A loop proline, flanked by a cysteine and a valine, is the most distinctive residue of the site examined here on a 4Fe-4S ferredoxin from Bacillota. The binder is an antibody Fv. All structures and binding effects are computational estimates and have yet to be tested by experiment.

Target sequence, possibly a single domain: MVGHSELKDRSEATTSTADQDQRFSVERWATARGSWTLFPELCKGCGLCIERCPVDVIKWSPELGAYGTNRVTVKAEGCITCKICAYYCPDAAISVTVR

Starting Fv: VH: QVQLKQSDAELVKPGASVKISCKASGYIFWYRRYHWVKQKPEQGLDWIGYIIPLFDFTKYNEKFKDKVTLTADKSSSTASMHLNSLTSEDSAVYFCKRKKTEQYYWGQGTTLTVSS VL: DILMTQSHKFMSTSVGDRVSITCKASQDDENDIAWYQQKPGRSPKVLIYSASKRYTGVPDRFTGSGSGTDFTLTISNVQSEDLTDYFCQQSYYHTETFGVGTKLELK

This is the structural model for those sequences.
Amino acid sequence: MVGHSELKDRSEATTSTADQDQRFSVERWATARGSWTLFPELCKGCGLCIERCPVDVIKWSPELGAYGTNRVTVKAEGCITCKICAYYCPDAAISVTVR
Amino acid sequence: QVQLKQSDAELVKPGASVKISCKASGYIFWYRRYHWVKQKPEQGLDWIGYIIPLFDFTKYNEKFKDKVTLTADKSSSTASMHLNSLTSEDSAVYFCKRKKTEQYYWGQGTTLTVSS
Amino acid sequence: DILMTQSHKFMSTSVGDRVSITCKASQDDENDIAWYQQKPGRSPKVLIYSASKRYTGVPDRFTGSGSGTDFTLTISNVQSEDLTDYFCQQSYYHTETFGVGTKLELK
């Protein structure tokens, strides 16, 4: 089982992992209609999500990714939760949930 | 590389409706966001709203919500703005534009004159 | 309510001078500010985007500066072709707000 939440930016954390296996960092933003989630350790900096976003809210992060490459981030306030970025991400680094 | 070609100038009577079109060429139409802007002489630019053709998703400036309807026709790569119940206050130059990150494209403008 | 305020509708200058046009945004949007030039009868042309990045083909006498809510377009060594209209634009949640514009005139 893989996956857990990044604890530093939240006052509360419940890790999704109960075993000693590898965990992925999770960065999650609330959008108007749901959430936009990045797994930074999966993002290889290809930029396809930036090109495909119809509202131009995905951009390069000032922080580097897990492998020293570029990684993306989101201006979540403008996200319309269309899931285009998640659908086309070749590394499954993006998850978009509509509530 | 990208061109936005708008329909010709229009002269219309008060109370009528009009459609102003914006044909996109040279790129993928339906993944993009198309904005509309109104410019009256000496009054600057007013943002009207946008449409994303893929979803027919629209967002309107509240000021124009009851005046304007935005549509898109994927088969002709054309975004259109429909203005209803025209008055002299609607006389202006109307622009379509597309912005993508570091790319800024404007149509040539369409002059609308509402006159009795 | 998002507002873009340009404090001067008209500014007078001479060829060769340095002029600065200011724009105040009502909200911080991570410096998503553009500056446009517009000549009579023409579409606006972008000069500066992201507050300080010069658009391709724009002469280096045009510079953008500022951050947060206060932004400036500076034209050094004004040329006669620069005597036209300038306005700023902010994007906020991919909506757009324009300043009223500043007309640059010969002194």
């Amino acid at each position: 089982m893989v996956g857990h939440s990044e604890l530093k930016d939240r006052s509360e954390a419940t890790t999704s992992t109960a075993d000693q296996d590898q965990r992925f960092s999770v960065e999650r933003w609330a959008t108007a209609r749901g959430s936009w989630t990045l797994f930074p350790e999966l993002c290889k900096g290809c930029g396809l999500c930036i090109e495909r976003c119809p509202v131009d809210v995905i951009k390069w992060s000032p922080e580097l990714g897990a492998y020293g490459t570029n990684r993306v981030t989101v201006k979540a306030e403008g996200c319309i939760t269309c899931k285009i970025c998640a659908y086309y991400c070749p590394d499954a680094a993006i998850s978009v949930t509509v509530r | 590389q990208v061109q936005l070609k708008q329909s010709d100038a229009e002269l219309v009577k008060p109370g009528a409706s009009v459609k102003i079109s914006c044909k996109a060429s040279g790129y993928i139409f339906w993944y993009r966001r198309y904005h509309w802007v109104k410019q009256k002489p000496e009054q600057g630019l007013d943002w009207i709203g946008y449409i994303i053709p893929l979803f027919d998703f629209t967002k309107y400036n509240e000021k124009f919500k009851d005046k304007v309807t935005l549509t898109a026709d994927k088969s002709s790569s054309t975004a259109s703005m429909h203005l209803n119940s025209l008055t002299s206050e609607d006389s202006a130059v109307y622009f379509c534009k597309r912005k993508k990150t570091e790319q800024y494209y404007w149509g040539q403008g369409t002059t609308l004159t509402v006159s009795s | 309510d998002i507002l873009m305020t340009q404090s001067h509708k008209f500014m007078s200058t001479s060829v060769g001078d340095r002029v600065s046009i200011t724009c105040k945004a009502s909200q911080d949007d991570e410096n998503d500010i553009a500056w446009y030039q517009q000549k009579p009868g023409r579409s606006p042309k972008v000069l500066i985007y992201s507050a300080s990045k010069r658009y391709t083909g724009v002469p280096d006498r045009f510079t953008g500066s500022g951050s947060g809510t206060d932004f400036t377009l500076t034209i050094s060594n004004v040329q006669s072709e620069d005597l036209t209209d300038y306005f700023c634009q902010q994007s906020y949640y991919h909506t757009e707000t324009f300043g009223v514009g500043t007309k640059l005139e010969l002194k």

Binder residues are marked HC (heavy chain) or LC (light chain) and numbered sequentially along each chain, while unmarked residues belong to the target. Each mutant is compared with the parent sequence, the best design up to that point.

HC Arg32Tyr alters CDR-H1 of the starting Fv, which has no reliable pose from which to read contacts. The mutant ranks worse and is set aside. Its placement is also uncertain, leaving no structural explanation.

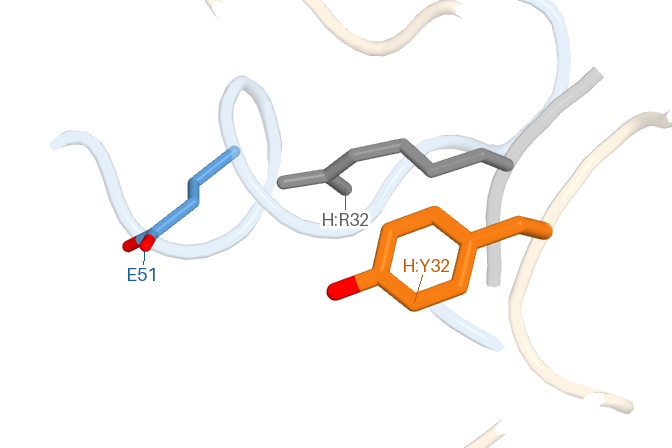
HC Arg32Tyr near Glu51, with the old side chain gray, the new one orange and target residues blue. Throughout, dashed lines are the polar contacts of just the one model drawn; the description keeps to bonds found in a majority of the models.

HC Lys100His + LC Glu30Asp changes CDR-H3 and CDR-L1, again with no known prior contacts. The pair ranks better and becomes the parent sequence. A defined pose emerges, with HC His100 hydrogen bonding to the Glu51 backbone and LC Asp30 forming a salt bridge with Lys75. Either polar contact could help position the Fv.

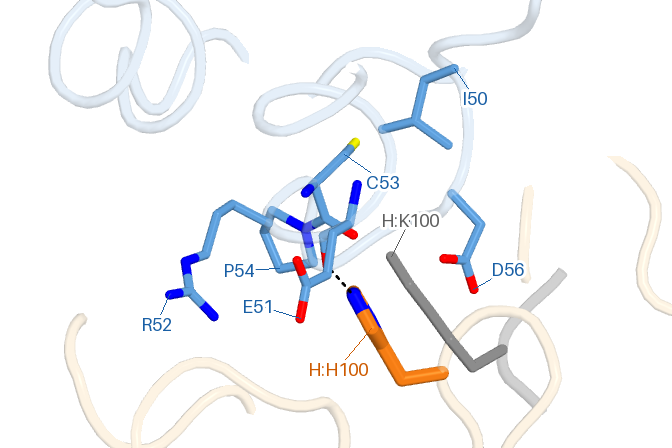
HC Lys100His beside the stretch from Ile50 to Pro54 and Asp56.

HC His100Phe + LC Tyr93Ser replaces that histidine and a CDR-L3 tyrosine that packs against and hydrogen bonds to Glu77. The result is a predicted loss, and the pair is dropped. The pose becomes uncertain again, perhaps because phenylalanine cannot donate the histidine's hydrogen bond, or because serine lacks the tyrosine's reach.

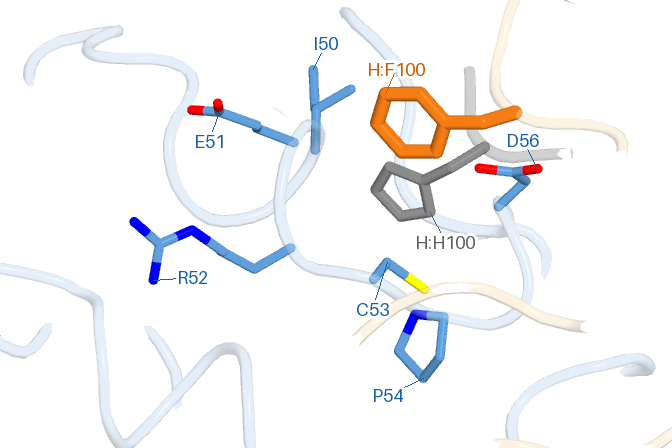
HC His100Phe with Glu51, Cys53, Pro54 and neighboring target residues.

In HC Lys99Ile + LC Tyr92Lys, the original CDR-H3 lysine grazes Asp56, while the CDR-L3 tyrosine hydrogen bonds to Arg10 and rests against Arg10 and Lys75. This mutant is a poorer predicted binder and is not kept. No dependable pose remains. Removing a positive charge near an aspartate and adding one beside basic residues are both plausible causes.

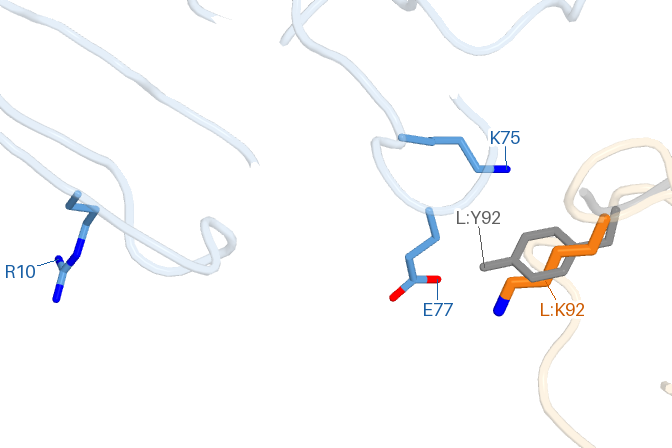
LC Tyr92Lys with Arg10, Lys75 and Glu77.

HC Ile52Val shortens a CDR-H2 side chain lying against Pro54. The rank is essentially unchanged, so the parent sequence stands. Valine preserves the proline contact, suggesting that the extra carbon is dispensable. HC Tyr50 gains packing with Val55, while HC Thr101 loses its backbone bond to Asp56 and LC His94 loses contact with Val55 and Gly78.

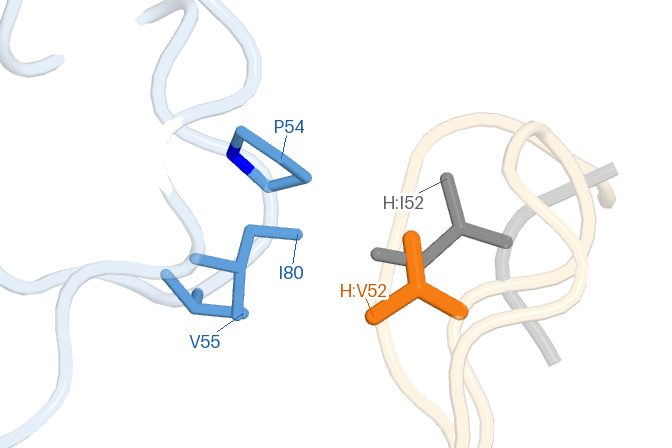
HC Ile52Val among Pro54, Val55 and Ile80.

HC Tyr31Phe removes the hydroxyl from a CDR-H1 ring that leans on Arg52. The predicted effect is neutral, and tyrosine stays. The phenylalanine lies against Ile84 and Tyr88 instead, apparently trading one packing surface for another of similar value.

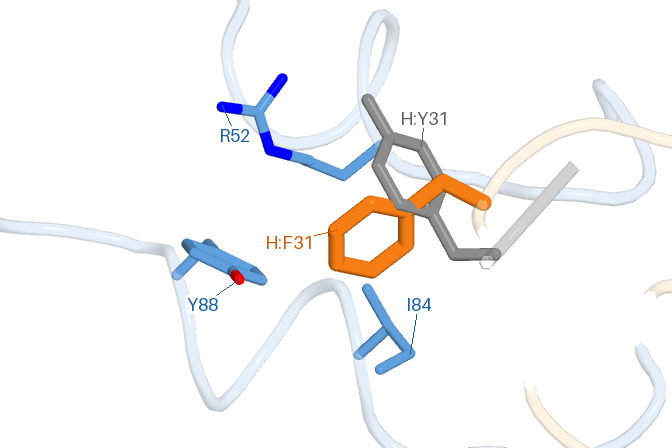
HC Tyr31Phe with Arg52, Ile84 and Tyr88.

HC Arg32Tyr + LC Ser91Tyr changes positions in CDR-H1 and CDR-L3 that make no persistent target contact. The combination is expected to help and is carried forward. Neither tyrosine engages the target steadily, but HC Tyr31 now hydrogen bonds to the Arg52 backbone, and LC Asp30 and LC Asp32 form salt bridges with Lys59 and Lys75, respectively. HC Ile52 loosens from Pro54. The benefit is probably indirect, through loop shape. HC Arg32Tyr alone ranked worse in the starting Fv, but the different background prevents crediting LC Ser91Tyr alone.

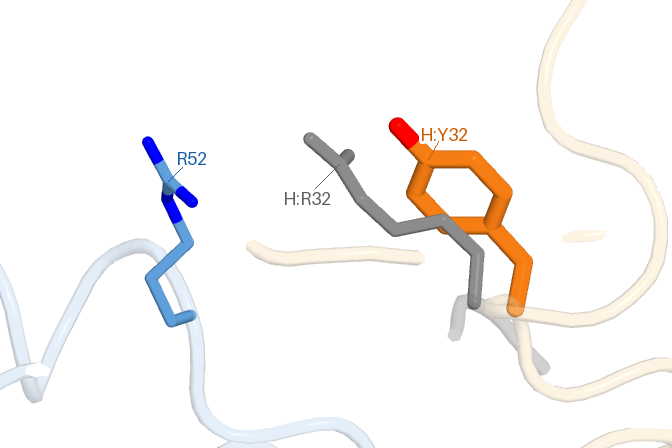
HC Arg32Tyr near Arg52.

LC Tyr92Trp + LC Tyr93His exchanges neighboring rings. The first contacts Lys75, and the second packs against Arg10, Lys75 and Glu77 and hydrogen bonds to Glu77. The mutant ranks about level, and both tyrosines are retained. Tryptophan lies against Arg10, and histidine against Glu77 and Gly78. Unlike the lysine and serine tried earlier, both remain aromatic, which may explain the tolerance.

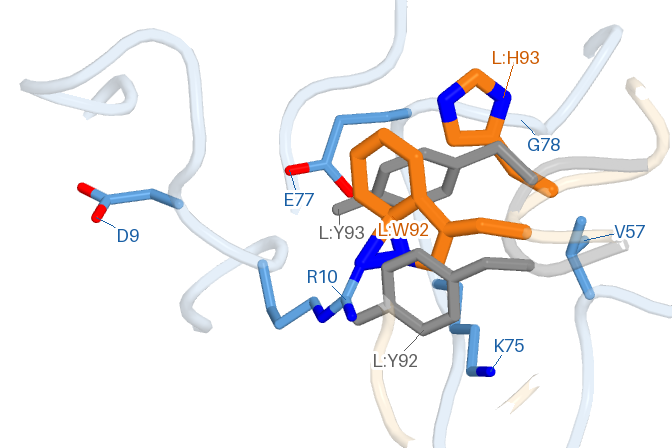
LC Tyr92Trp + LC Tyr93His with Arg10, Lys75, Glu77 and Gly78.

HC Arg33Ala + HC Ile52Val trims a CDR-H1 arginine that hydrogen bonds to the Pro54 backbone, packs against Val55 and forms a salt bridge with Asp56. The isoleucine only brushes Pro54, Val55 and Ile80. The outcome is a large predicted gain, and this mutant becomes the parent sequence. Both new side chains touch the target only lightly. HC Tyr50 now packs against Val55, HC His100 bonds to the Cys53 backbone, and LC Asp30 settles against Lys59, although LC His94 leaves Gly78. Removing the bulky arginine may let the surrounding residues seat better. HC Ile52Val was neutral in an earlier parent, which points toward the alanine without proving its role.

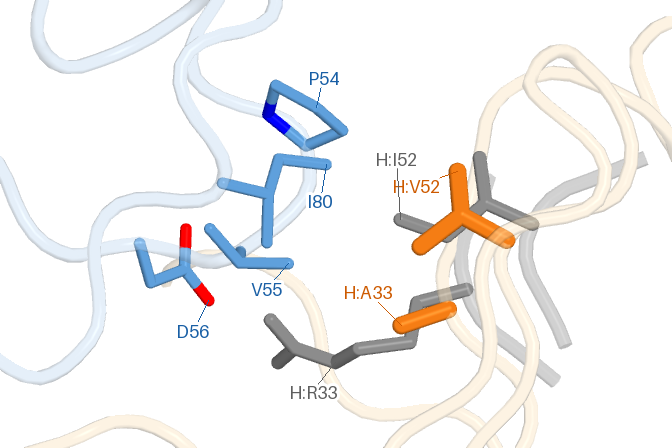
HC Arg33Ala + HC Ile52Val around Pro54, Val55, Asp56 and Ile80.

HC Tyr50Arg + LC His94Arg replaces rings in CDR-H2 and CDR-L3 that both contact Val55. The histidine also bonds to the Val55 backbone and packs against Asp56. The mutant ranks worse and is discarded. HC Arg50 only skims Val55 and Ile80, and LC Arg94 shifts to Glu77. HC Ala33, HC Val52 and HC His100 gain contacts with Pro54, Ile80 and Ile50, respectively, but these seem not to offset the loss of rings around the nonpolar valine.

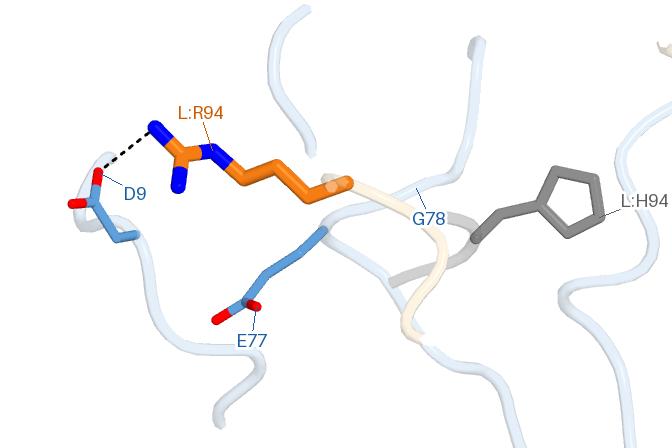
LC His94Arg with Asp9, Glu77 and Gly78, the old binder superposed on the new pose.

HC Leu54Ile + LC Gln27His alters a CDR-H2 leucine in slight contact with Ile84 and a CDR-L1 glutamine resting on Arg10. Predicted binding is about the same, and neither mutation is adopted. The isoleucine has no lasting contact and the histidine just reaches His4, consistent with both positions being peripheral.

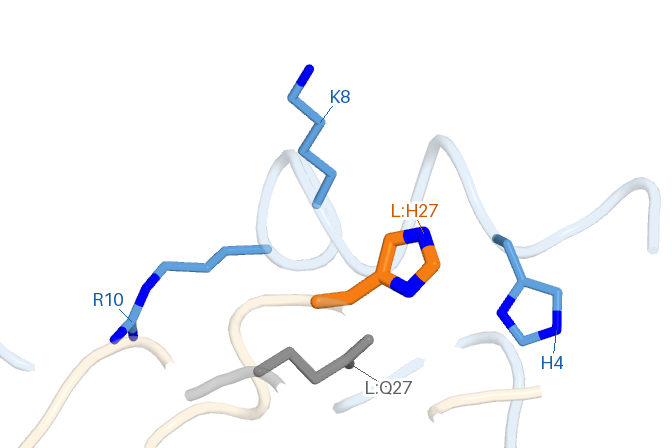
LC Gln27His with His4, Lys8 and Arg10.

HC Thr101Gln lengthens a CDR-H3 residue that bonds to Asp56 through its own backbone. The mutant is a better predicted binder and takes over as the parent sequence. Glutamine keeps that bond and adds side-chain hydrogen bonds to Asp56 and the Ile50 backbone. Its amide probably reaches partners too distant for threonine.

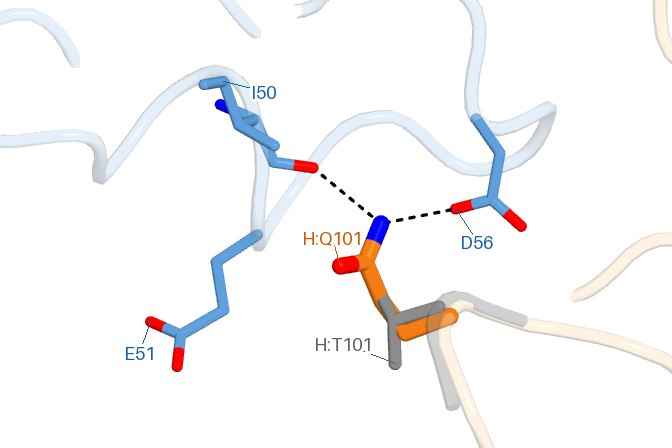
HC Thr101Gln with Ile50, Glu51 and Asp56.

HC Phe57Tyr adds a hydroxyl to a CDR-H2 ring packed against Ile80. The rank hardly moves, so phenylalanine remains. Tyrosine keeps the Ile80 contact and also meets the target's Arg33, suggesting that the shared ring is what matters.

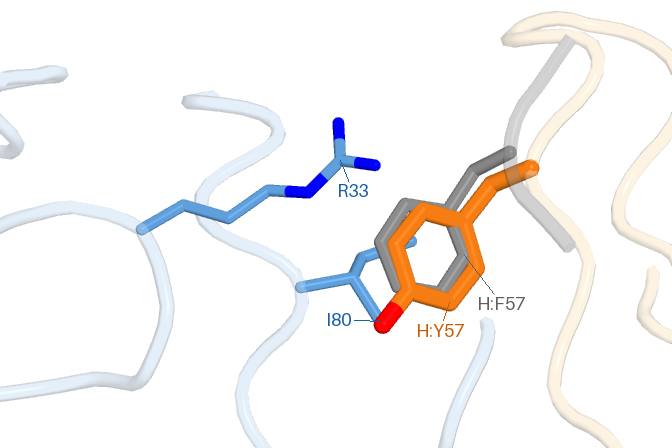
HC Phe57Tyr with the target's Arg33 and Ile80.

In HC Tyr31His + HC Ala33Pro, the original tyrosine bonds to the Arg52 backbone and covers Arg52, Pro54 and Ile84, while the alanine lightly touches Pro54 and Val55. The pair is expected to hurt and is not carried forward. Histidine loses Arg52 and only grazes Pro54 and Ile84, while the new proline packs against Pro54. Packing with Asp56 passes from LC His94 to HC Gln101. Either the smaller ring or proline's backbone constraint could be responsible.

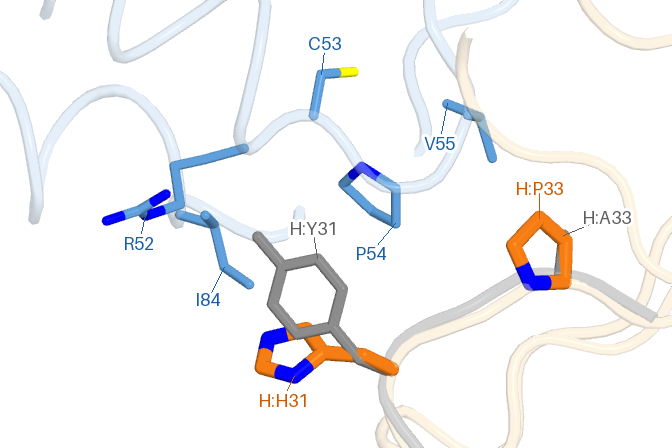
HC Tyr31His + HC Ala33Pro with Arg52, Pro54, Val55 and Ile84.

HC Phe55Leu + LC His94Trp replaces a CDR-H2 ring lying against Cys82 and Ile84, along with the histidine that contacts Val55 and Asp56. A large predicted loss follows, and the parent sequence is kept. Leucine contacts Ile80 and Cys82 but not Ile84, and HC Val52 also meets Ile80. Tryptophan preserves the packing but lacks the bond to the Val55 backbone, and LC Tyr92 loses its backbone bond to Lys75. Reduced nonpolar coverage and a bulkier ring disturbing CDR-L3 may both contribute.

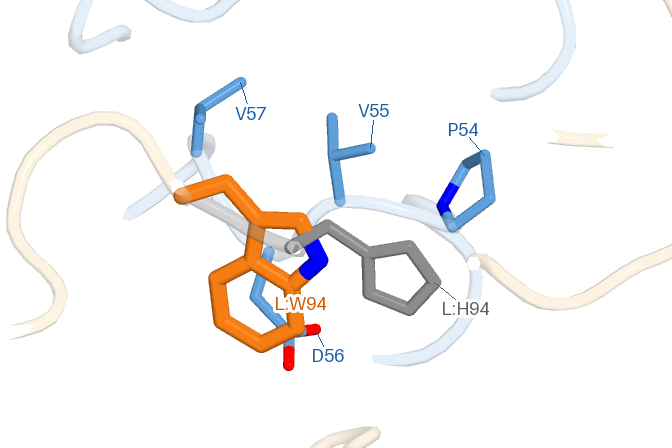
LC His94Trp with Pro54, Val55, Asp56 and Val57.

The best design overall carries HC Arg32Tyr + HC Arg33Ala + HC Ile52Val + HC Lys100His + HC Thr101Gln + LC Glu30Asp + LC Ser91Tyr. It ranks far better than the starting Fv, and its interface is predicted with confidence.

Final Fv: VH: QVQLKQSDAELVKPGASVKISCKASGYIFWYYAYHWVKQKPEQGLDWIGYIVPLFDFTKYNEKFKDKVTLTADKSSSTASMHLNSLTSEDSAVYFCKRKHQEQYYWGQGTTLTVSS VL: DILMTQSHKFMSTSVGDRVSITCKASQDDDNDIAWYQQKPGRSPKVLIYSASKRYTGVPDRFTGSGSGTDFTLTISNVQSEDLTDYFCQQYYYHTETFGVGTKLELK

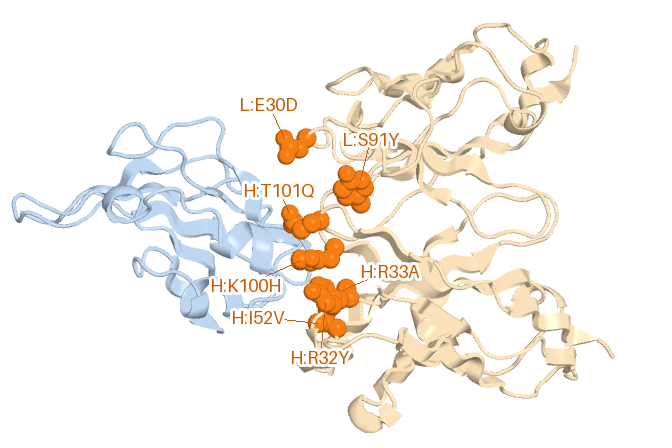
The final complex, with the target pale blue, the binder pale orange and side chains that differ from the start as orange spheres.

The predictions favor hydrogen-bond donors facing the backbone from Ile50 to Val55, supplied by HC Tyr31, HC His100, HC Gln101 and LC His94. Asp56 takes hydrogen bonds from HC Gln101 and a salt bridge from HC Lys99. The nonpolar surface of Pro54, Val55, Ile80, Cys82 and Ile84 suits aromatic rings at HC positions 31, 50, 55 and 57, with compact side chains at HC positions 33 and 52. Lys59 and Lys75 pair with aspartates at LC positions 30 and 32, while rings at LC positions 92 and 93 cover the surface around Lys75 and Glu77.

The predictions disfavor long, charged side chains around Val55, a lysine facing Arg10 and Lys75, smaller residues against Ile84, and loss of the histidines at HC position 100 and LC position 94. These cautions come from paired mutations, so their individual weight is uncertain.